The target is the ribosomal silencing factor RsfS from Candidatus Kinetoplastibacterium.

Target sequence: MCIDKLQQNIIEILEDLKSQDIVILDTKSNTILFDKMIITTSSSNRHGRAIATNLYKTKNKLNKSIKIEGVENGDWIIVDLEDIVVHIMQKDYRDLYDLESLWNK

Starting nanobody, numbered sequentially along the chain: QVQLVESGGALVQPGGSLRLSCAASGFTLDDAVIRWYRQAPGKEREWVAGMLIISGLISYEDSVKGRFTISRDDARNTVYLQMNSLKPEDTAVYYCNVTKYEEYWGQGTQVTVSS

Co-folded model of the target and the binder:
């Protein structure tokens, strides 16, 4: 599956589950570990876990190895889909960590 | 209590190298976001480099890319900024910033690049 199709599938899941403020960053020039990072806002740690679970359940459709790490009791969840890494964060935690600033705006 | 202590700032000639250290105590860096900033006299503080520990993501401001390297030593709970090919325009106070549950700042360490 090409990275654009993978991205589209991820975005559809995030939108279907009503996550907020989806941002996509091209990280090819900044790291060798993955090509894109997606950041989205969850309304609660339960909502974030539901998003992560749904991404995991699609691993066969996406043909990817999926790894999930919970940070800060589910207030920040990282879903590693090899070429794309998804950050699911509650608003306060997203504002605090400000991951977008790591790409110089 | 949580503390960040920077060290390694010095006076060095152009073309020289320095390694800055940022030692953390009172928490582990395992899930932290690390940023190095610098502030030259009369200028605004600017971002230099960052590391998202859990994913291994590292990025640099364009003017330091290829010359500066951020790294960490988990056993010492310390982050480093290796600075090579130093130029007079790198003269600044360098600050370590760590975010984990809260935002923490070190006191700063002075780097001066002058002949």
């Amino acid at each position: 599956m090409c990275i654009d199709k993978l991205q589209q599938n991820i975005i559809e899941i995030l939108e279907d589950l009503k996550s907020q403020d989806i941002v996509i960053l091209d990280t090819k020039s900044n790291t060798i570990l993955f090509d894109k990072m997606i950041i989205t806002t969850s309304s609660s740690n339960r909502h974030g876990r539901a998003i992560a679970t749904n991404l995991y359940k699609t691993k066969n459709k996406l043909n990817k190895s999926i790894k999930i790490e919970g940070v800060e009791n589910g207030d920040w969840i990282i879903v590693d889909l090899e070429d794309i890494v998804v950050h699911i964060m509650q608003k306060d935690y997203r504002d605090l960590y400000d991951l977008e600033s790591l790409w110089n705006k | 209590q949580v503390q960040l202590v920077e060290s390694g700032g010095a006076l060095v000639q152009p073309g020289g190298s320095l390694r800055l250290s940022c030692a953390a105590s009172g928490f582990t860096l395992d899930d932290a976001v690390i940023r190095w900033y610098r502030q030259a006299p009369g200028k605004e503080r600017e971002w230099v480099a960052g590391m998202l520990i859990i994913s291994g993501l590292i990025s640099y401001e364009d003017s330091v890319k290829g010359r500066f390297t951020i790294s960490r030593d988990d056993a010492r709970n310390t982050v480093y900024l290796q600075m090579n090919s130093l130029k007079p325009e790198d003269t600044a106070v360098y600050y370590c910033n760590v975010t984990k549950y809260e935002e923490y700042w070190g006191q700063g360490t002075q780097v001066t690049v002058s002949s």

All structures and binding effects described here came from computation, not measurement.

The first candidate carried Y101→Q in the binder's CDR3, and predicted binding was essentially unchanged. The tyrosine ring had rested against target E72. Glutamine gave that up but kept the backbone hydrogen bond to target Y97, which suggests the ring's contact was worth little. The starting design remained the baseline.

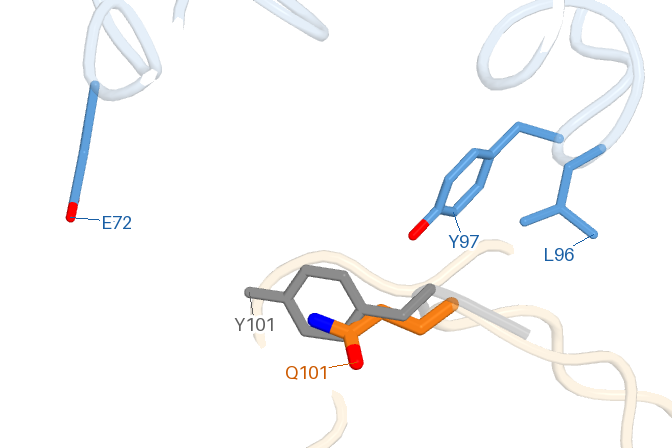
Y101→Q near target E72, L96 and Y97, with the old side chain gray, the new one orange and target residues blue. Each close-up shows one of several predicted models, with close polar atoms joined by dashes; the discussion ignores those that don't recur across predictions.

With G50→V in CDR2, computed binding went down sharply. The glycine had only grazed target L102, and the valine variant could not be placed reliably on the target. There may be no room for a branched side chain here.

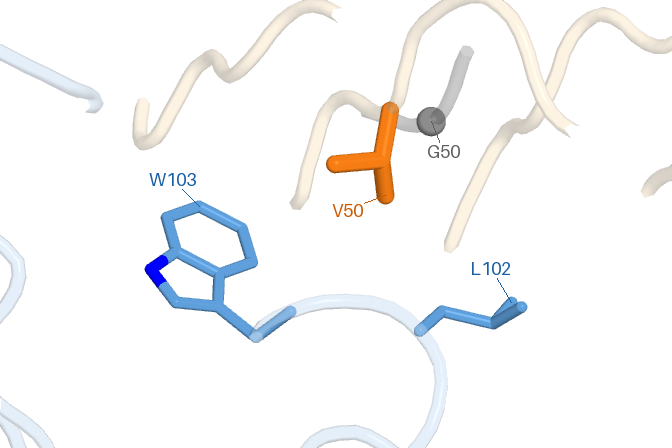
G50→V beside target L102 and W103.

G56→N and I58→K, both in CDR2, together raised predicted affinity. The old residues had just brushed target L33 and N30, respectively. Now the backbone of N56 hydrogen-bonded to target T31, and that of K58 to target N30, including a main-chain pairing, although binder R35 lost its packing on target L102. A better fit between the two loops seems a likelier explanation than the new charge, but neither mutation was tested alone. This became the baseline.

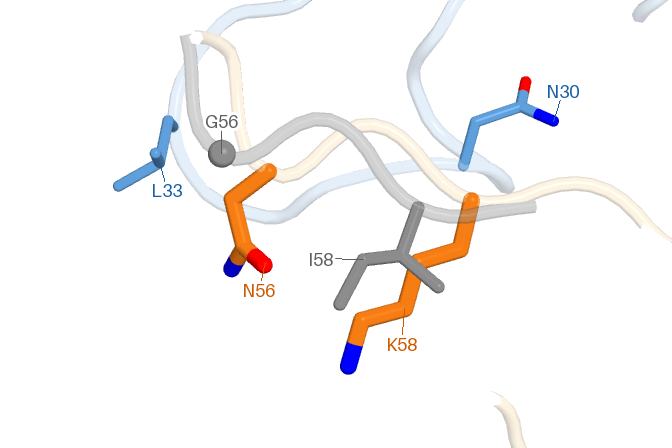
G56→N and I58→K with target N30 and L33.

Combining L57→D in CDR2 with T99→E in CDR3 made the nanobody much less likely to bind, by the model. Binder L57 had lain against target T27, N30, F34, M37 and W103, and binder T99 against target L96 and Y97. No dependable pose emerged. Both mutations put a carboxylate against largely nonpolar surface, where shedding water is costly, so either could have been responsible.

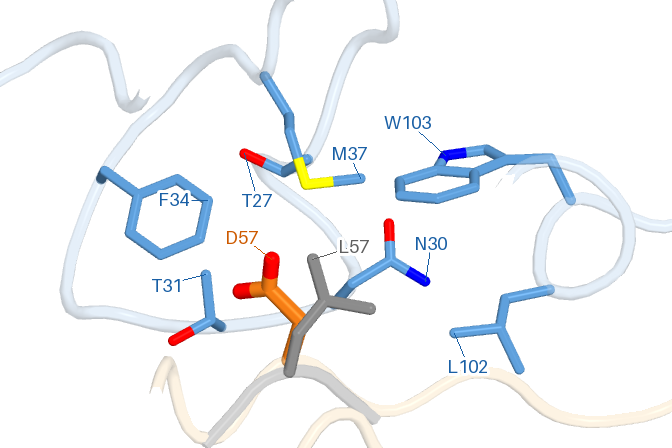
L57→D laid onto the earlier design's pose, among target T27, N30, T31, F34, M37, L102 and W103.

Predicted binding improved with S55→L in CDR2. Serine had touched target F34, and leucine kept that contact while reaching V85 on a target strand. Covering more of this hydrophobic patch apparently outweighed the loss of binder N56's bond to target T31 and of the main-chain pairing between binder K58 and target N30. Leucine was carried into the baseline.

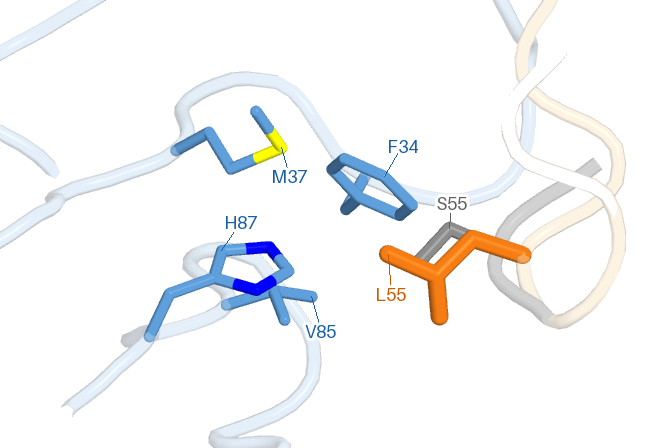
S55→L facing target F34, M37, V85 and H87.

The next candidate combined the reversions L55→S and K58→I with Y101→G, and computed binding went down. Serine no longer reached target V85, and glycine kept the backbone bond to target Y97 but lost the ring's contact, which in this baseline was with target Y93. I58 actually regained the main-chain pairing with target N30, so that bond did not require lysine. The loss of hydrophobic contact was a plausible cause, though the three effects could not be separated.

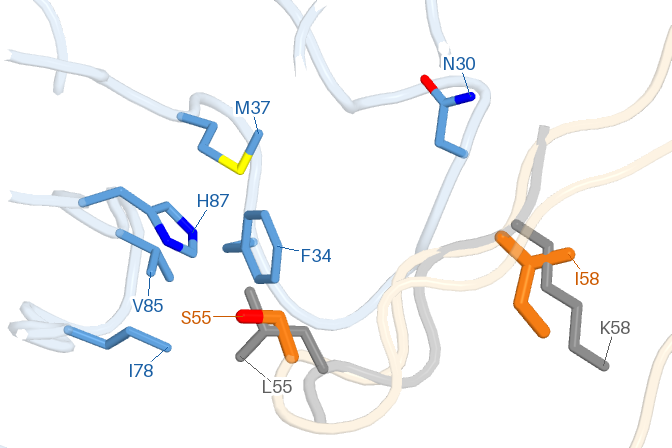
L55→S and K58→I with target N30, F34, M37, I78, V85 and H87.

For D31→S in CDR1, L55→F and K100→G in CDR3, predicted affinity was lower. Position 31 stayed marginal. Phenylalanine added packing on target L33 and I78 and a backbone bond to target T31, while binder K58 again paired with the main chain of target N30. G100 gained a backbone bond to target Y97 as binder Y101 lost its own. However, binder L52 came off target W76, and binder I54 off target I78. The larger ring may have gained its contacts at its neighbors' expense.

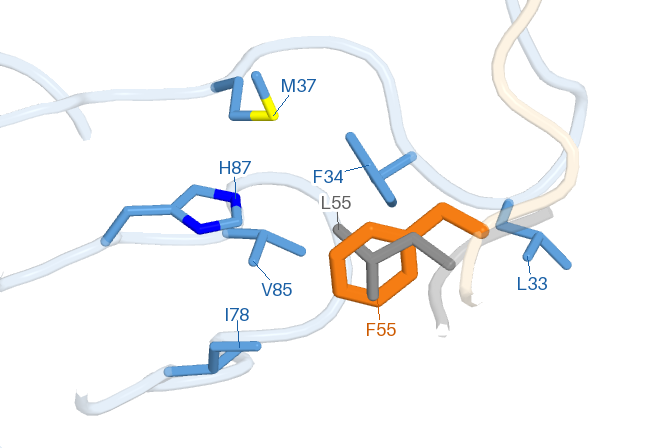
L55→F among target L33, F34, M37, I78, V85 and H87.

L55→I with Y101→F reduced predicted binding. Phenylalanine preserved the tyrosine's contacts with target Y93 and Y97. Isoleucine kept target F34 but traded V85 for I78, and binder V33 picked up target L102. Branching closer to the backbone may suit the patch less well than leucine's shape, although the missing hydroxyl at 101 could also have mattered.

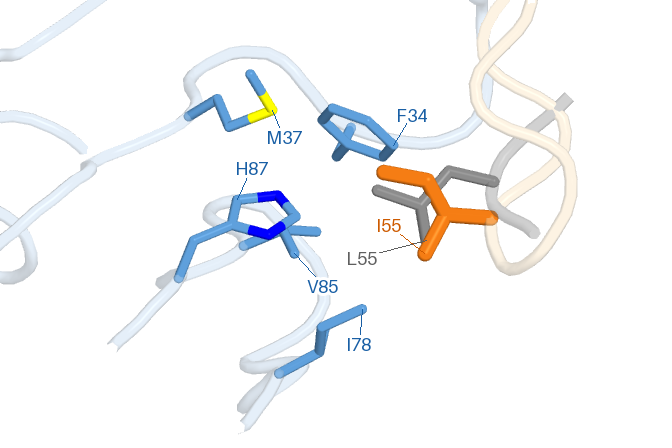
L55→I near target F34, M37, I78, V85 and H87.

A large drop in computed binding followed R35→V in CDR1, I54→M in CDR2 and E102→L in CDR3. The arginine had hydrogen-bonded to the backbone of target Y97 and D98 and to target S101. Binder I54 had sat against target I78, while binder E102 hardly reached target L96. The variant had no trustworthy pose, but valine cannot make arginine's side-chain bonds, so it was the leading suspect.

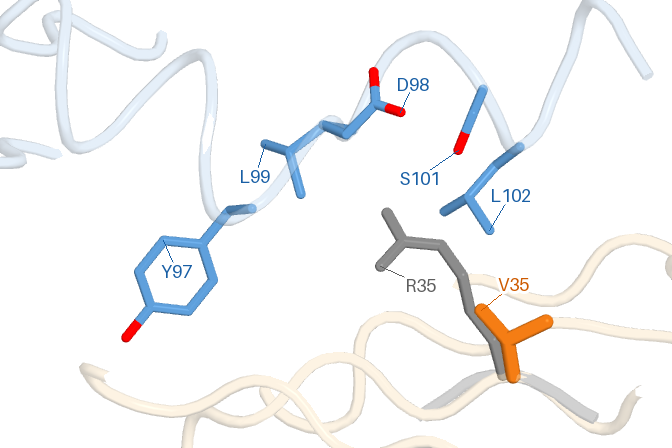
R35→V opposite target Y97, D98, L99, S101 and L102.

R35→G, I54→V and L57→M together left predicted affinity far lower. Again the complex could not be modelled with confidence. Glycine removed the arginine's bonding group, valine shortened the side chain facing target I78, and methionine put a longer, more flexible one against target F34 and W103. The result fitted an important role for binder R35 without isolating it.

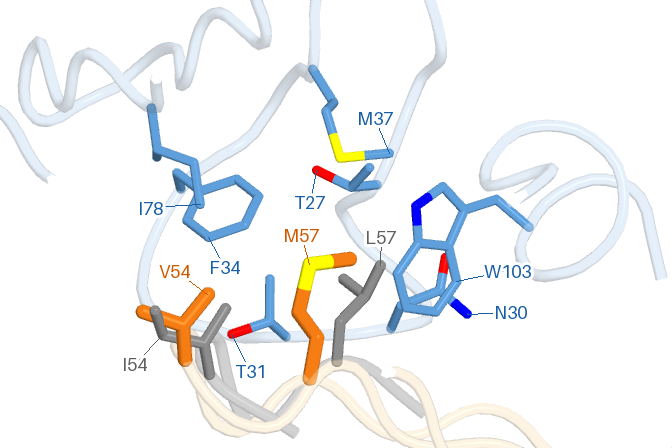
L57→M and I54→V with target T27, N30, T31, F34, M37, I78 and W103.

A candidate pairing L55→I with L57→S was less likely to bind, by the model. Isoleucine again exchanged target V85 for I78. Serine retained target F34 and W103 but lost T27, N30, T31 and M37. Binder K58 also lost its bond to target N30, and packing on target L102 shifted from binder S59 to V33 and R35. A small polar residue at 57 probably left this surface poorly covered.

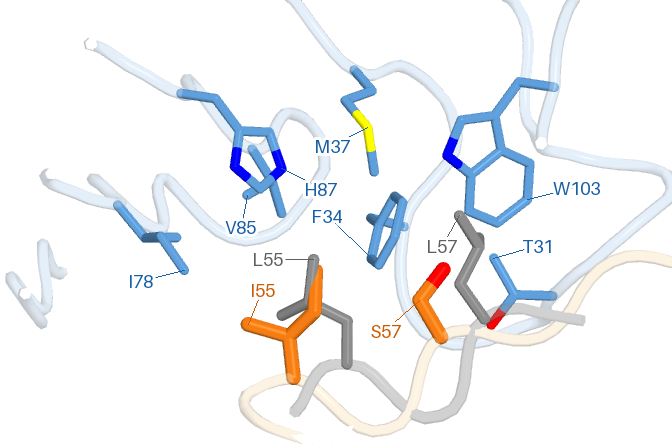
L57→S and L55→I near target T31, F34, M37, I78, V85, H87 and W103.

On its own, G50→K greatly reduced predicted binding. Where glycine had skimmed target L102, lysine gave no credible complex. Since valine and lysine differ so much in chemistry, their shared result pointed to a lack of space.

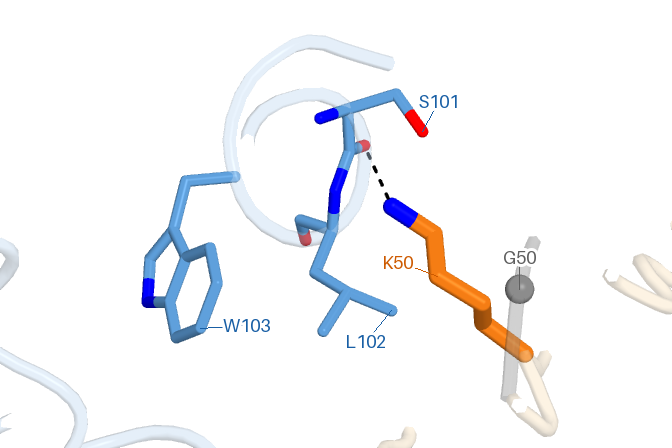
G50→K beside target S101, L102 and W103.

When G50→K was joined by L55→F and N56→A, computed binding again fell steeply. Binder L55 had lain against target F34 and V85, N56 had no persistent contact, and the variant's placement was uncertain. G50→K alone had already done this much, so little could be learned about the other two mutations.

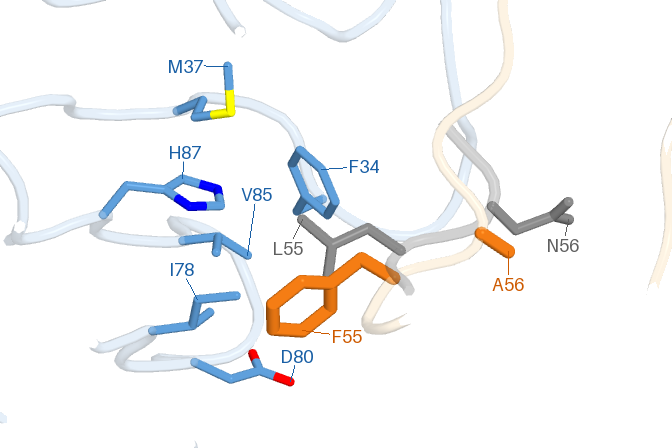
L55→F and N56→A with target F34, M37, I78, D80, V85 and H87.

Predicted affinity was lower for R35→L, K58→G and the CDR2 mutation S59→T. Leucine made none of the arginine's hydrogen bonds and only brushed target S101 and L102. G58 kept a backbone bond to target N30, and T59 kept serine's bond and packing with target L102 while adding W103. With those contacts preserved, the loss at 35 was the likeliest cause.

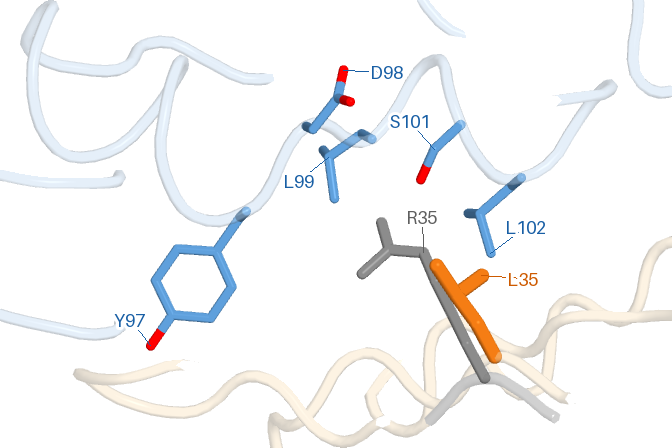
R35→L opposite target Y97, D98, L99, S101 and L102.

A32→S in CDR1 left predicted binding about where it was. Neither residue made lasting contact with the target, so the hydroxyl had no partner there. The baseline kept alanine.

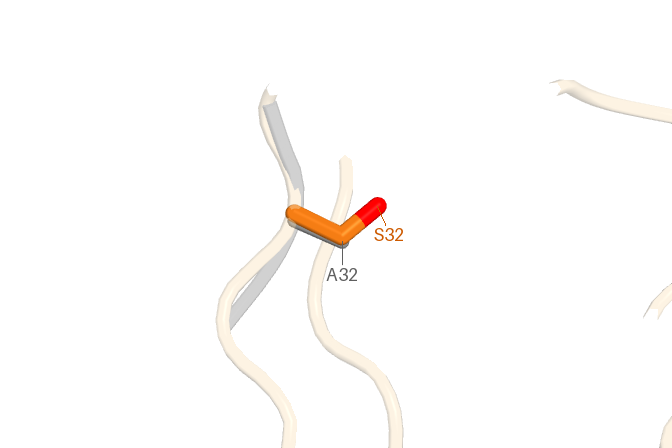
A32→S, with no target residue close enough to be drawn.

Computed binding went down with R35→K and I54→H. Lysine still bonded to target S101, but not to the backbone of Y97 and D98. Histidine swapped packing on target I78 for a hydrogen bond to target E69. Either change could have cost affinity, but positive charge alone did not reproduce the contacts of arginine's broad guanidinium group.

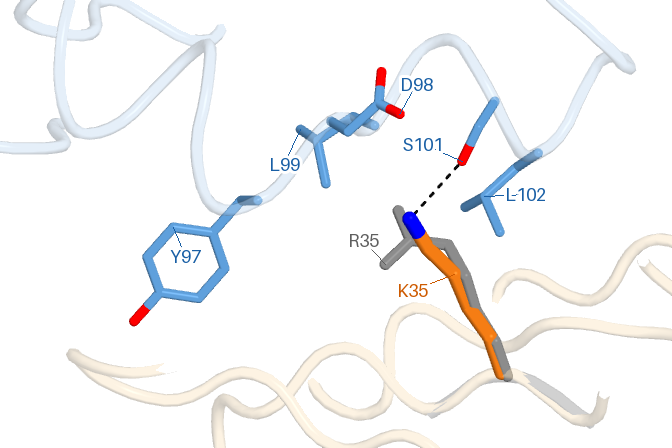
R35→K near target Y97, D98, L99, S101 and L102.

With D31→K, the CDR2 mutation I53→T, and L57→V, predicted binding improved. The aspartate had scarcely reached target W76 and Y97, whereas lysine lay against W76 and hydrogen-bonded to its backbone, as suits a long aliphatic chain with a polar tip. Position 53 made no consistent contact before or after. Valine gave up target T27 and M37 but kept N30, T31, F34 and W103, and binder K58 recovered its main-chain pairing with target N30. The new W76 contact and a closer loop fit could both have contributed. All three mutations entered the baseline.

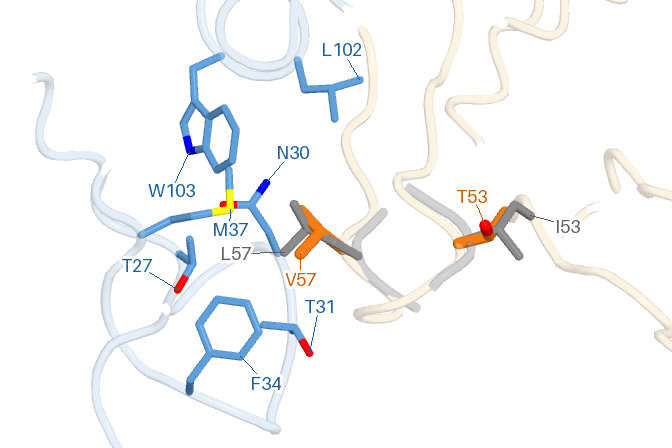
L57→V and I53→T with target T27, N30, T31, F34, M37, L102 and W103.

That candidate was the best of the run, with a confidently modelled interface and far higher predicted affinity than the start. It carried D31→K, I53→T, S55→L, G56→N, L57→V and I58→K.

Final sequence: QVQLVESGGALVQPGGSLRLSCAASGFTLDKAVIRWYRQAPGKEREWVAGMLTILNVKSYEDSVKGRFTISRDDARNTVYLQMNSLKPEDTAVYYCNVTKYEEYWGQGTQVTVSS

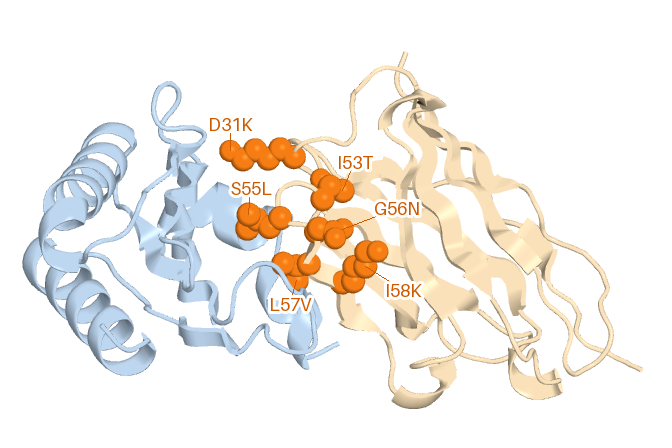
The whole final complex, with the target pale blue, the binder pale orange and side chains that differ from the start as orange spheres.

The predictions favored a binder that combined a polar anchor with closely fitted hydrophobic packing. The anchor was arginine at binder position 35, bonding to target Y97, D98 and S101. Every candidate that replaced it had reduced predicted binding, though each carried other mutations too. CDR2 supplied much of the packing, with L52 on target W76 and L99, I54 on target I78, leucine at 55 on target F34 and V85, and valine or leucine at 57 on target F34 and W103.

Around that core, binder positions 58 and 101 hydrogen-bonded through their backbones to target N30 and Y97, and did so with various side chains. Binder S59 held target L102, V33 and T99 lay against target Y97, and framework W47 met target K105. Lysine at 31, against target W76, was part of a favored combination.

The predictions argued most directly for keeping glycine at binder position 50. They also disfavored serine at 55 and, with the doubt that attends combined mutations, isoleucine or phenylalanine at 55, polar residues at 54 or 57, and an acid at 99.